# Minibinder variants against a hemerythrin-like protein

The target is a hemerythrin-like metal-binding protein from Spirochaetales.

Target sequence: MAEKIEWRDSYNVNIAEIDMQHKKLVAIANELYDLTVGEPAVYPNNVSKIIKKLTDYTVYHFDHEENFFRRYGYAQADFHKMQHEQFIQQINEQIRKLSQPTQADGQRLYEYLVTWLLNHIAKSDKVWAAFVLPKLK

Starting binder sequence: PSEEELLKMIMTFAEIQDEIFKVLERLMKKAKSGKDKKKVMKLFMMANDIQNDFFDYIMELEAQ

Structure prediction before any mutation:
Amino acid sequence: MAEKIEWRDSYNVNIAEIDMQHKKLVAIANELYDLTVGEPAVYPNNVSKIIKKLTDYTVYHFDHEENFFRRYGYAQADFHKMQHEQFIQQINEQIRKLSQPTQADGQRLYEYLVTWLLNHIAKSDKVWAAFVLPKLK
Amino acid sequence: PSEEELLKMIMTFAEIQDEIFKVLERLMKKAKSGKDKKKVMKLFMMANDIQNDFFDYIMELEAQ
């Protein structure tokens, strides 16, 4: 049984606006978690709204992140964008397969989302942020 | 290692990875065949694997 993810200091990349956006991504993902373990009658009317909120913010955040590190000449920029595009494609495929997602479907989606996001934040995002940090004024 | 020492190691790693990816991007631009592009993409994936393994170990050190 998955537990709700709490923010850990080890997830920080130490760029304030990026850390704020990462925290917001986790918070929105946790709204999905709360819906999946909450009252069953509430779930069908709200799940599409939360999934849209999450996917819209993810796209916004990825675009912001990519614009940020490209300003500093990050050589992995295209490869990092590919990772972002692959994730978006996978999320959209998961959503497409669900005609009427159950709470169990929502839990599986939550687990996939947070597993990917936290690994990405703790690894790939730390690399570009560590590259950029000494270049900030 | 302290948090400060780990951060310096991560910053050094990030600079090295940036130089590696600069070389790989130049190789991709010069690759003319699909076969050559596939070989260069494999090198990108290997560099990414090293990065993932590096941070897996860093996370182990932070948990101690």

Nothing here is measured; every structure and every effect on binding is a computed prediction.

## The surface around target V127 and F131

Q: Binder E15, in helix 1, rests against target F131 and forms a salt bridge with target K135. Is predicted binding gained or reduced with E15Y?

A: Reduced, so the starting design remains the template, the best design so far. The mutant cannot be placed reliably on the target, but tyrosine lacks the charge a salt bridge needs, which may explain the loss.

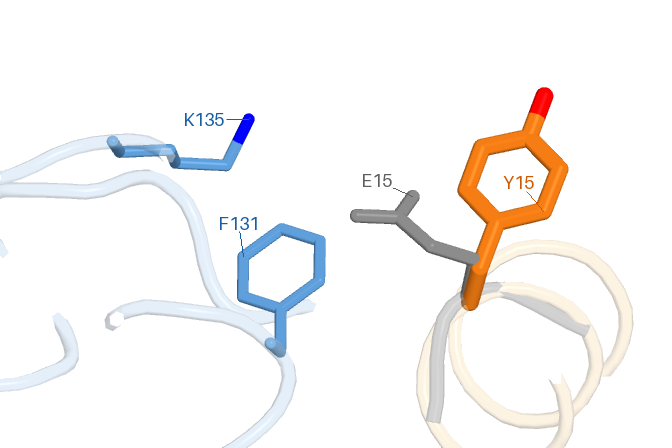
E15Y beside target F131 and K135, with the old side chain gray, the new one orange and target residues blue. These views use one predicted model apiece and draw its polar contacts as dashes; the text goes by what most predictions agree on, which may be fewer bonds.

Q: Binder Q51, in helix 2, hydrogen-bonds to target Q76 and touches target V127. For binding, is Q51S an upgrade or a downgrade?

A: A large predicted downgrade. No dependable bound structure emerges; serine is probably too short to reach both partners.

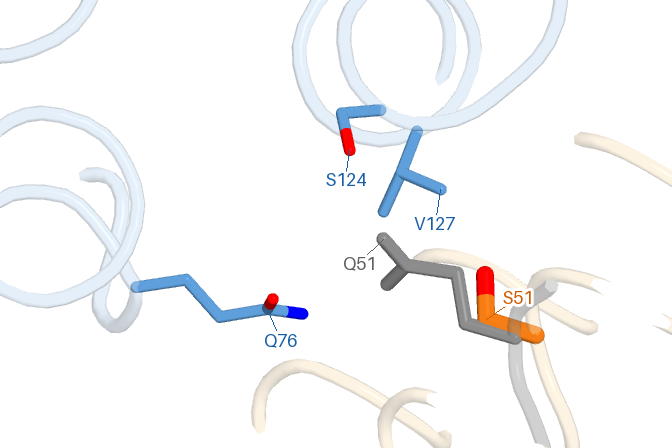
Q51S with target Q76, S124 and V127.

Q: Binder A14, in helix 1, nestles among target V127, A130 and F131. Any binding benefit from A14S?

A: None. It is predicted to be a serious liability. The mutant's placement is uncertain, but a hydroxyl plausibly loses its water here without finding a polar partner.

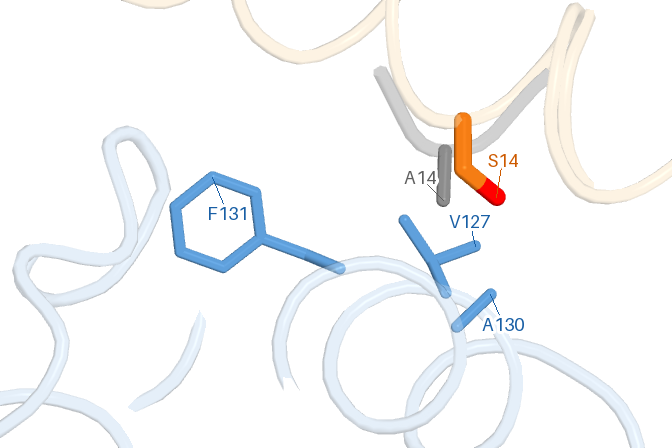
A14S with target V127, A130 and F131.

## The loop around target A75

Q: Binder D18, in helix 1, contacts target A75 and F131 and hydrogen-bonds to the A75 backbone. Should D18H be considered a downgrade from the template?

A: No, it is a large predicted upgrade and joins the template. Histidine keeps those interactions and adds packing against target Y74. A mostly uncharged side chain probably suits these aromatic neighbors better than a carboxylate does.

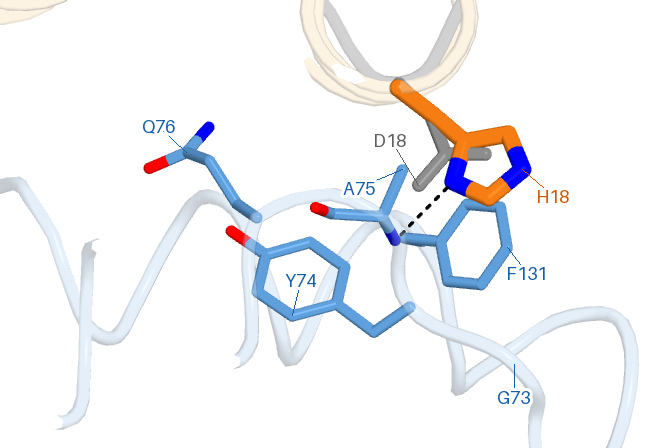
D18H with target Y74, A75 and F131.

Q: One helical turn along, binder K22 leans on target A75. Does K22L raise or lower predicted binding?

A: It lowers it. Leucine still touches target A75, so the contacts do not explain the decline.

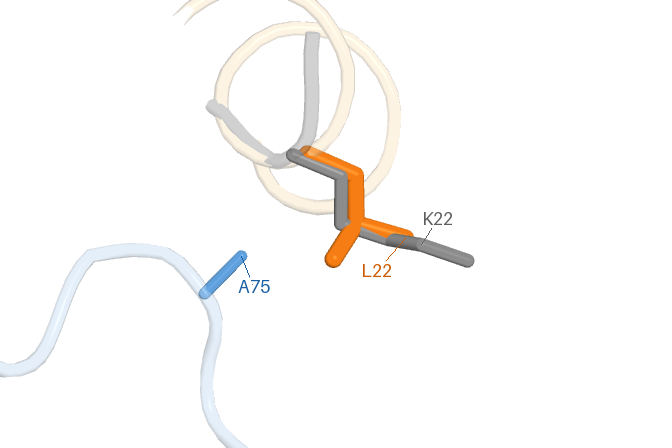
K22L with target A75.

Q: Binder E25, in helix 1, lies near another negative charge, target D78. Is E25N an upgrade or a downgrade for binding?

A: A predicted upgrade, making D18H/E25N the template. Asparagine hydrogen-bonds to the backbone of target A75. Both the new bond and relief from charge repulsion probably contribute.

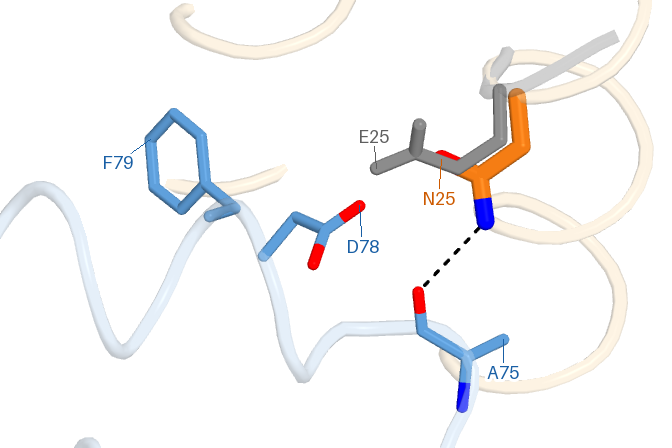
E25N with target A75, D78 and F79.

## Binder helix 2, facing target F79 and K123

Q: Binder F44 lies against target F79. Does F44Y bring any binding benefit?

A: No predicted benefit and no harm, so the template keeps F44. Tyrosine preserves the contact, although binder N52 no longer touches target K123. The shared aromatic ring seems sufficient.

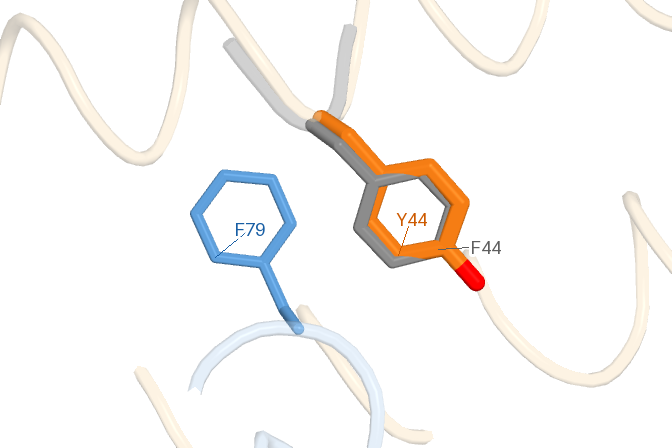
F44Y with target F79.

Q: Binder F55 spreads across target K123, K126 and V127. Should F55S count as a downgrade?

A: No, the prediction is essentially a lateral move, and F55 stays. Serine touches only target K123 and hydrogen-bonds to its backbone, while binder M59 reaches target A122. These gains may offset the lost packing.

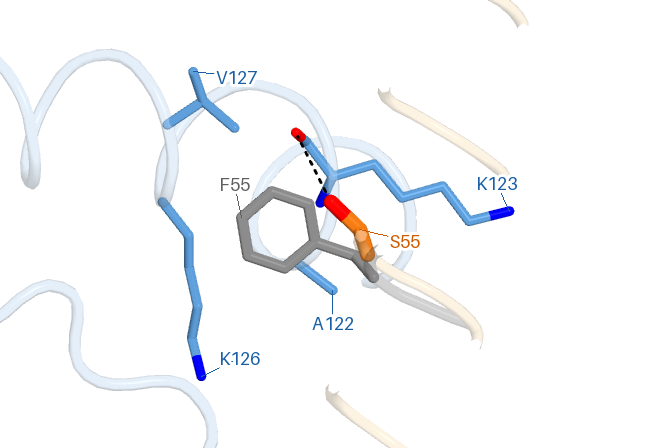
F55S with target A122, K123, K126 and V127.

Q: Binder N48 touches target F79 and hydrogen-bonds to target Q83. Is modelled binding gained or reduced with N48Q?

A: Reduced. Glutamine keeps both interactions and adds a hydrogen bond to target Q76. Binder M59 also meets target A122, and binder E62 forms a salt bridge with target K126, but binder M45 loses target F79. The longer side chain may disturb packing around that ring, though the contacts give no clear explanation.

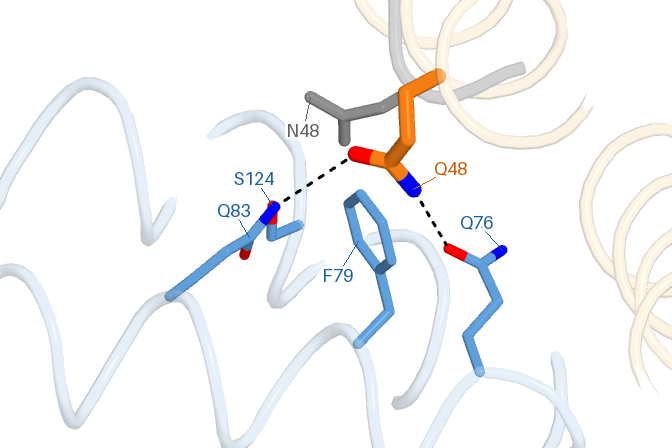
N48Q with target Q76, F79 and Q83.

Q: The template still has F55 against target K123, K126 and V127. For binding, is the F55M mutant a step up or down?

A: A predicted step up, and the template becomes D18H/E25N/F55M. Methionine retains those partners, binder I10 and M11 now reach target A130, and binder M59 meets target K123. A flexible chain may let both helices settle better than the rigid ring does, while preserving packing that serine gives up.

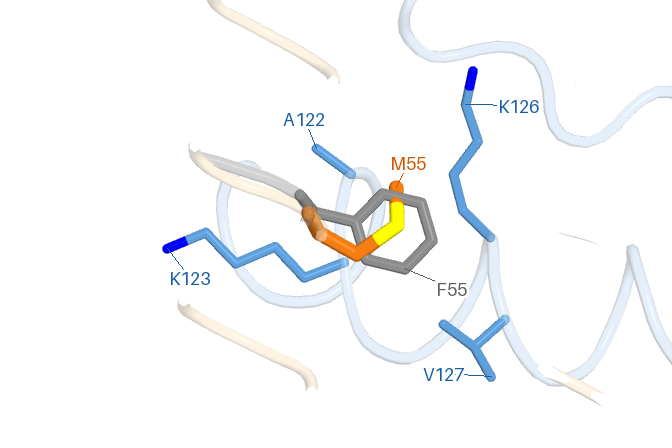
F55M with target K123, K126 and V127.

## The patch from target Y74 to F79

Q: Binder F21, in helix 1, sits against target A75, Q76 and F79. Any binding benefit from F21L?

A: None; predicted binding falls sharply. Leucine keeps target A75 and Q76 but loses F79, which binder M41 now touches. Binder Q51 also loses its hydrogen bond to target Q76, and binder I10 and M11 lose target A130. The ring at position 21 may therefore help seat the whole binder.

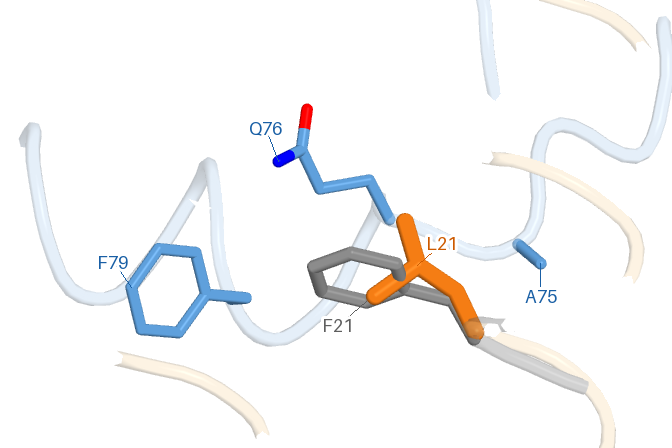
F21L with target A75, Q76 and F79.

Q: Binder H18 contacts target Y74, A75 and F131 and hydrogen-bonds to the A75 backbone. Is H18V a downgrade from the template?

A: No, it is predicted to be about level, and H18 stays. Valine keeps target Y74 and F131 but gives up A75, and binder A14 loses target A130. The backbone bond thus looks dispensable. Histidine's advantage over aspartate more likely lies in what it shares with valine: contact with target Y74 and no negative charge.

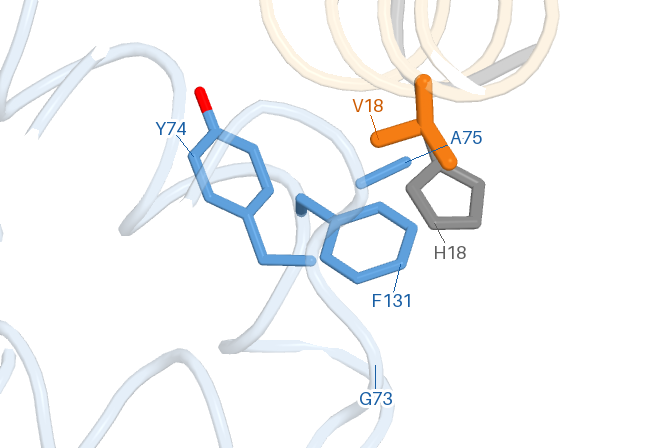
H18V with target Y74, A75 and F131.

Q: Binder Q51 still hydrogen-bonds to target Q76 and rests on target V127. Is predicted binding gained or reduced with Q51V?

A: Reduced. Valine cannot form that bond and only grazes target V127. Binder F13 picks up target V127, while binder I10 loses target A130. Together with serine, this suggests that the position needs both reach and a polar tip.

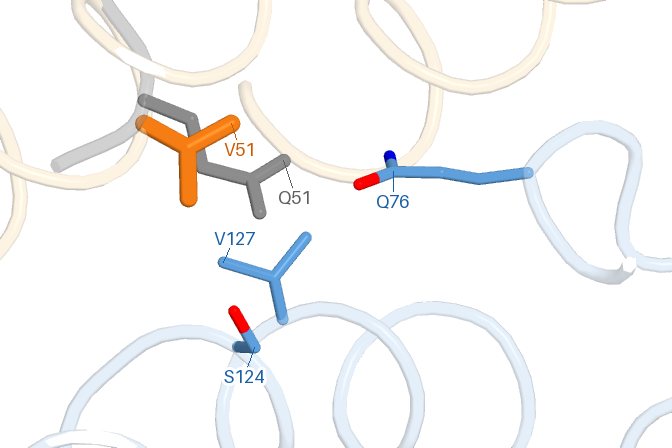
Q51V with target Q76, S124 and V127.

Q: With M55 now in the template, binder F44 still meets target F79. Is F44Y an upgrade or a downgrade in this setting?

A: Neither; it is a predicted sideways move and is not carried forward. The ring contact persists, and the hydroxyl again appears to add nothing.

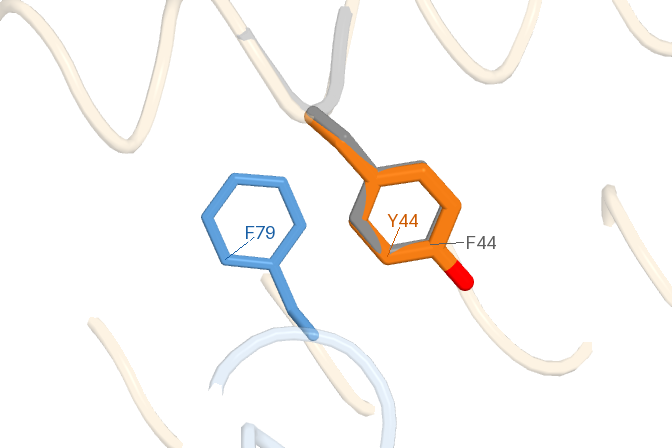
F44Y beside target F79.

## Binder helix 1, facing target A130 and F79

Q: Binder M11 touches target A130. Is there any binding benefit from M11Q?

A: Neither benefit nor harm is predicted, and M11 stays. Glutamine makes the same contact, suggesting that a polar chain of similar length serves equally well.

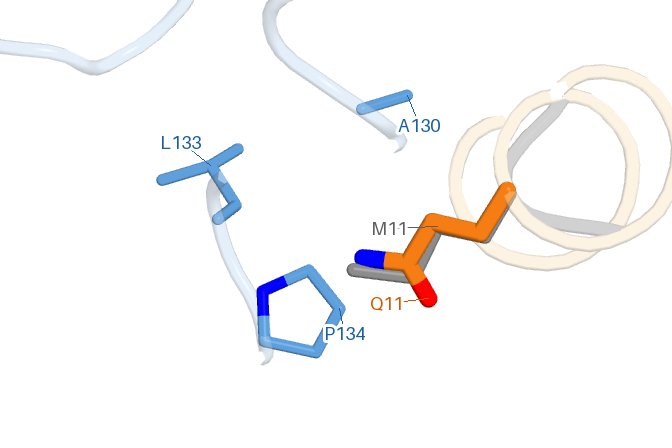
M11Q with target A130, L133 and P134.

Q: Binder F21 spans target A75, Q76 and F79. Should the F21M substitution be considered a downgrade?

A: Yes, a predicted downgrade. Like leucine, methionine keeps target A75 and Q76 but misses F79, which binder M41 picks up. The other contacts lost with leucine survive here, perhaps explaining the smaller penalty.

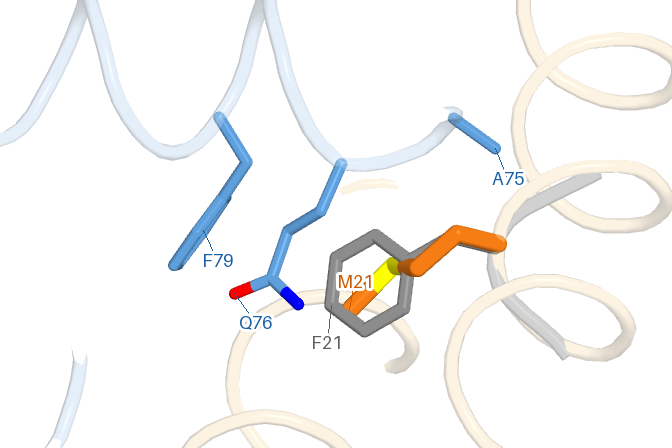
F21M with target A75, Q76 and F79.

Q: Binder I10 rests against target A130. Is computed binding gained or reduced with I10T?

A: Neither; it is essentially unchanged, and I10 stays. Threonine only brushes target A130, so this contact probably contributes little.

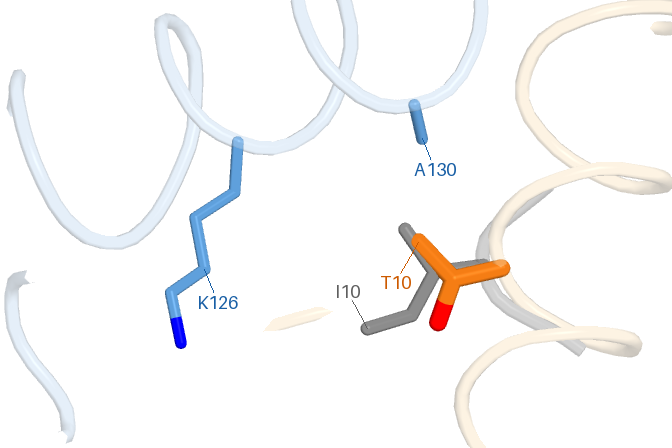
I10T with target K126 and A130.

## The whole interface

The best design overall is D18H/E25N/F55M. It is predicted to bind far better than the starting design, and its interface is modelled with confidence.

Final binder sequence: PSEEELLKMIMTFAEIQHEIFKVLNRLMKKAKSGKDKKKVMKLFMMANDIQNDFMDYIMELEAQ

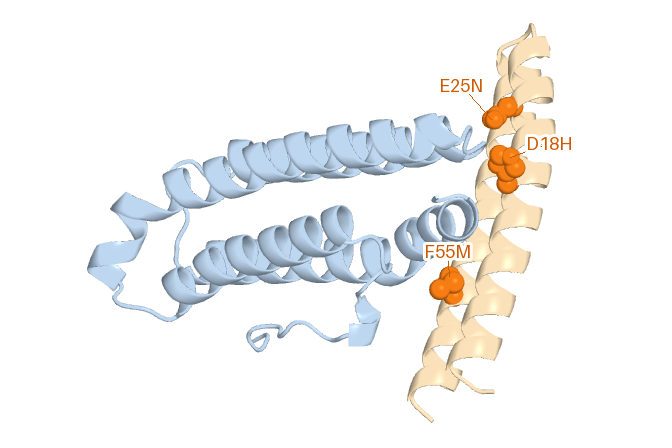
The final complex, with the target pale blue, the binder pale orange and the D18H/E25N/F55M side chains as orange spheres.

On binder helix 1, the predictions favor a small nonpolar A14 against target V127, A130 and F131, an acidic E15 opposite target K135, and an aromatic F21 reaching target F79. Beside the target's Y74–A75 loop, they favor side chains without negative charge: histidine or valine at binder position 18, and a hydrogen-bonding asparagine at 25.

On binder helix 2, they favor N48 for its bond to target Q83, the long, polar Q51 between target Q76 and V127, and a flexible, nonpolar M55 across target K123, K126 and V127. Binder positions 10, 11 and 44 tolerate the substitutions tried.

In the binder, the predictions argue against acids at 18 and 25, serine at 14, tyrosine at 15, aliphatic replacements at 21, leucine at 22, a longer amide at 48 and short side chains at 51.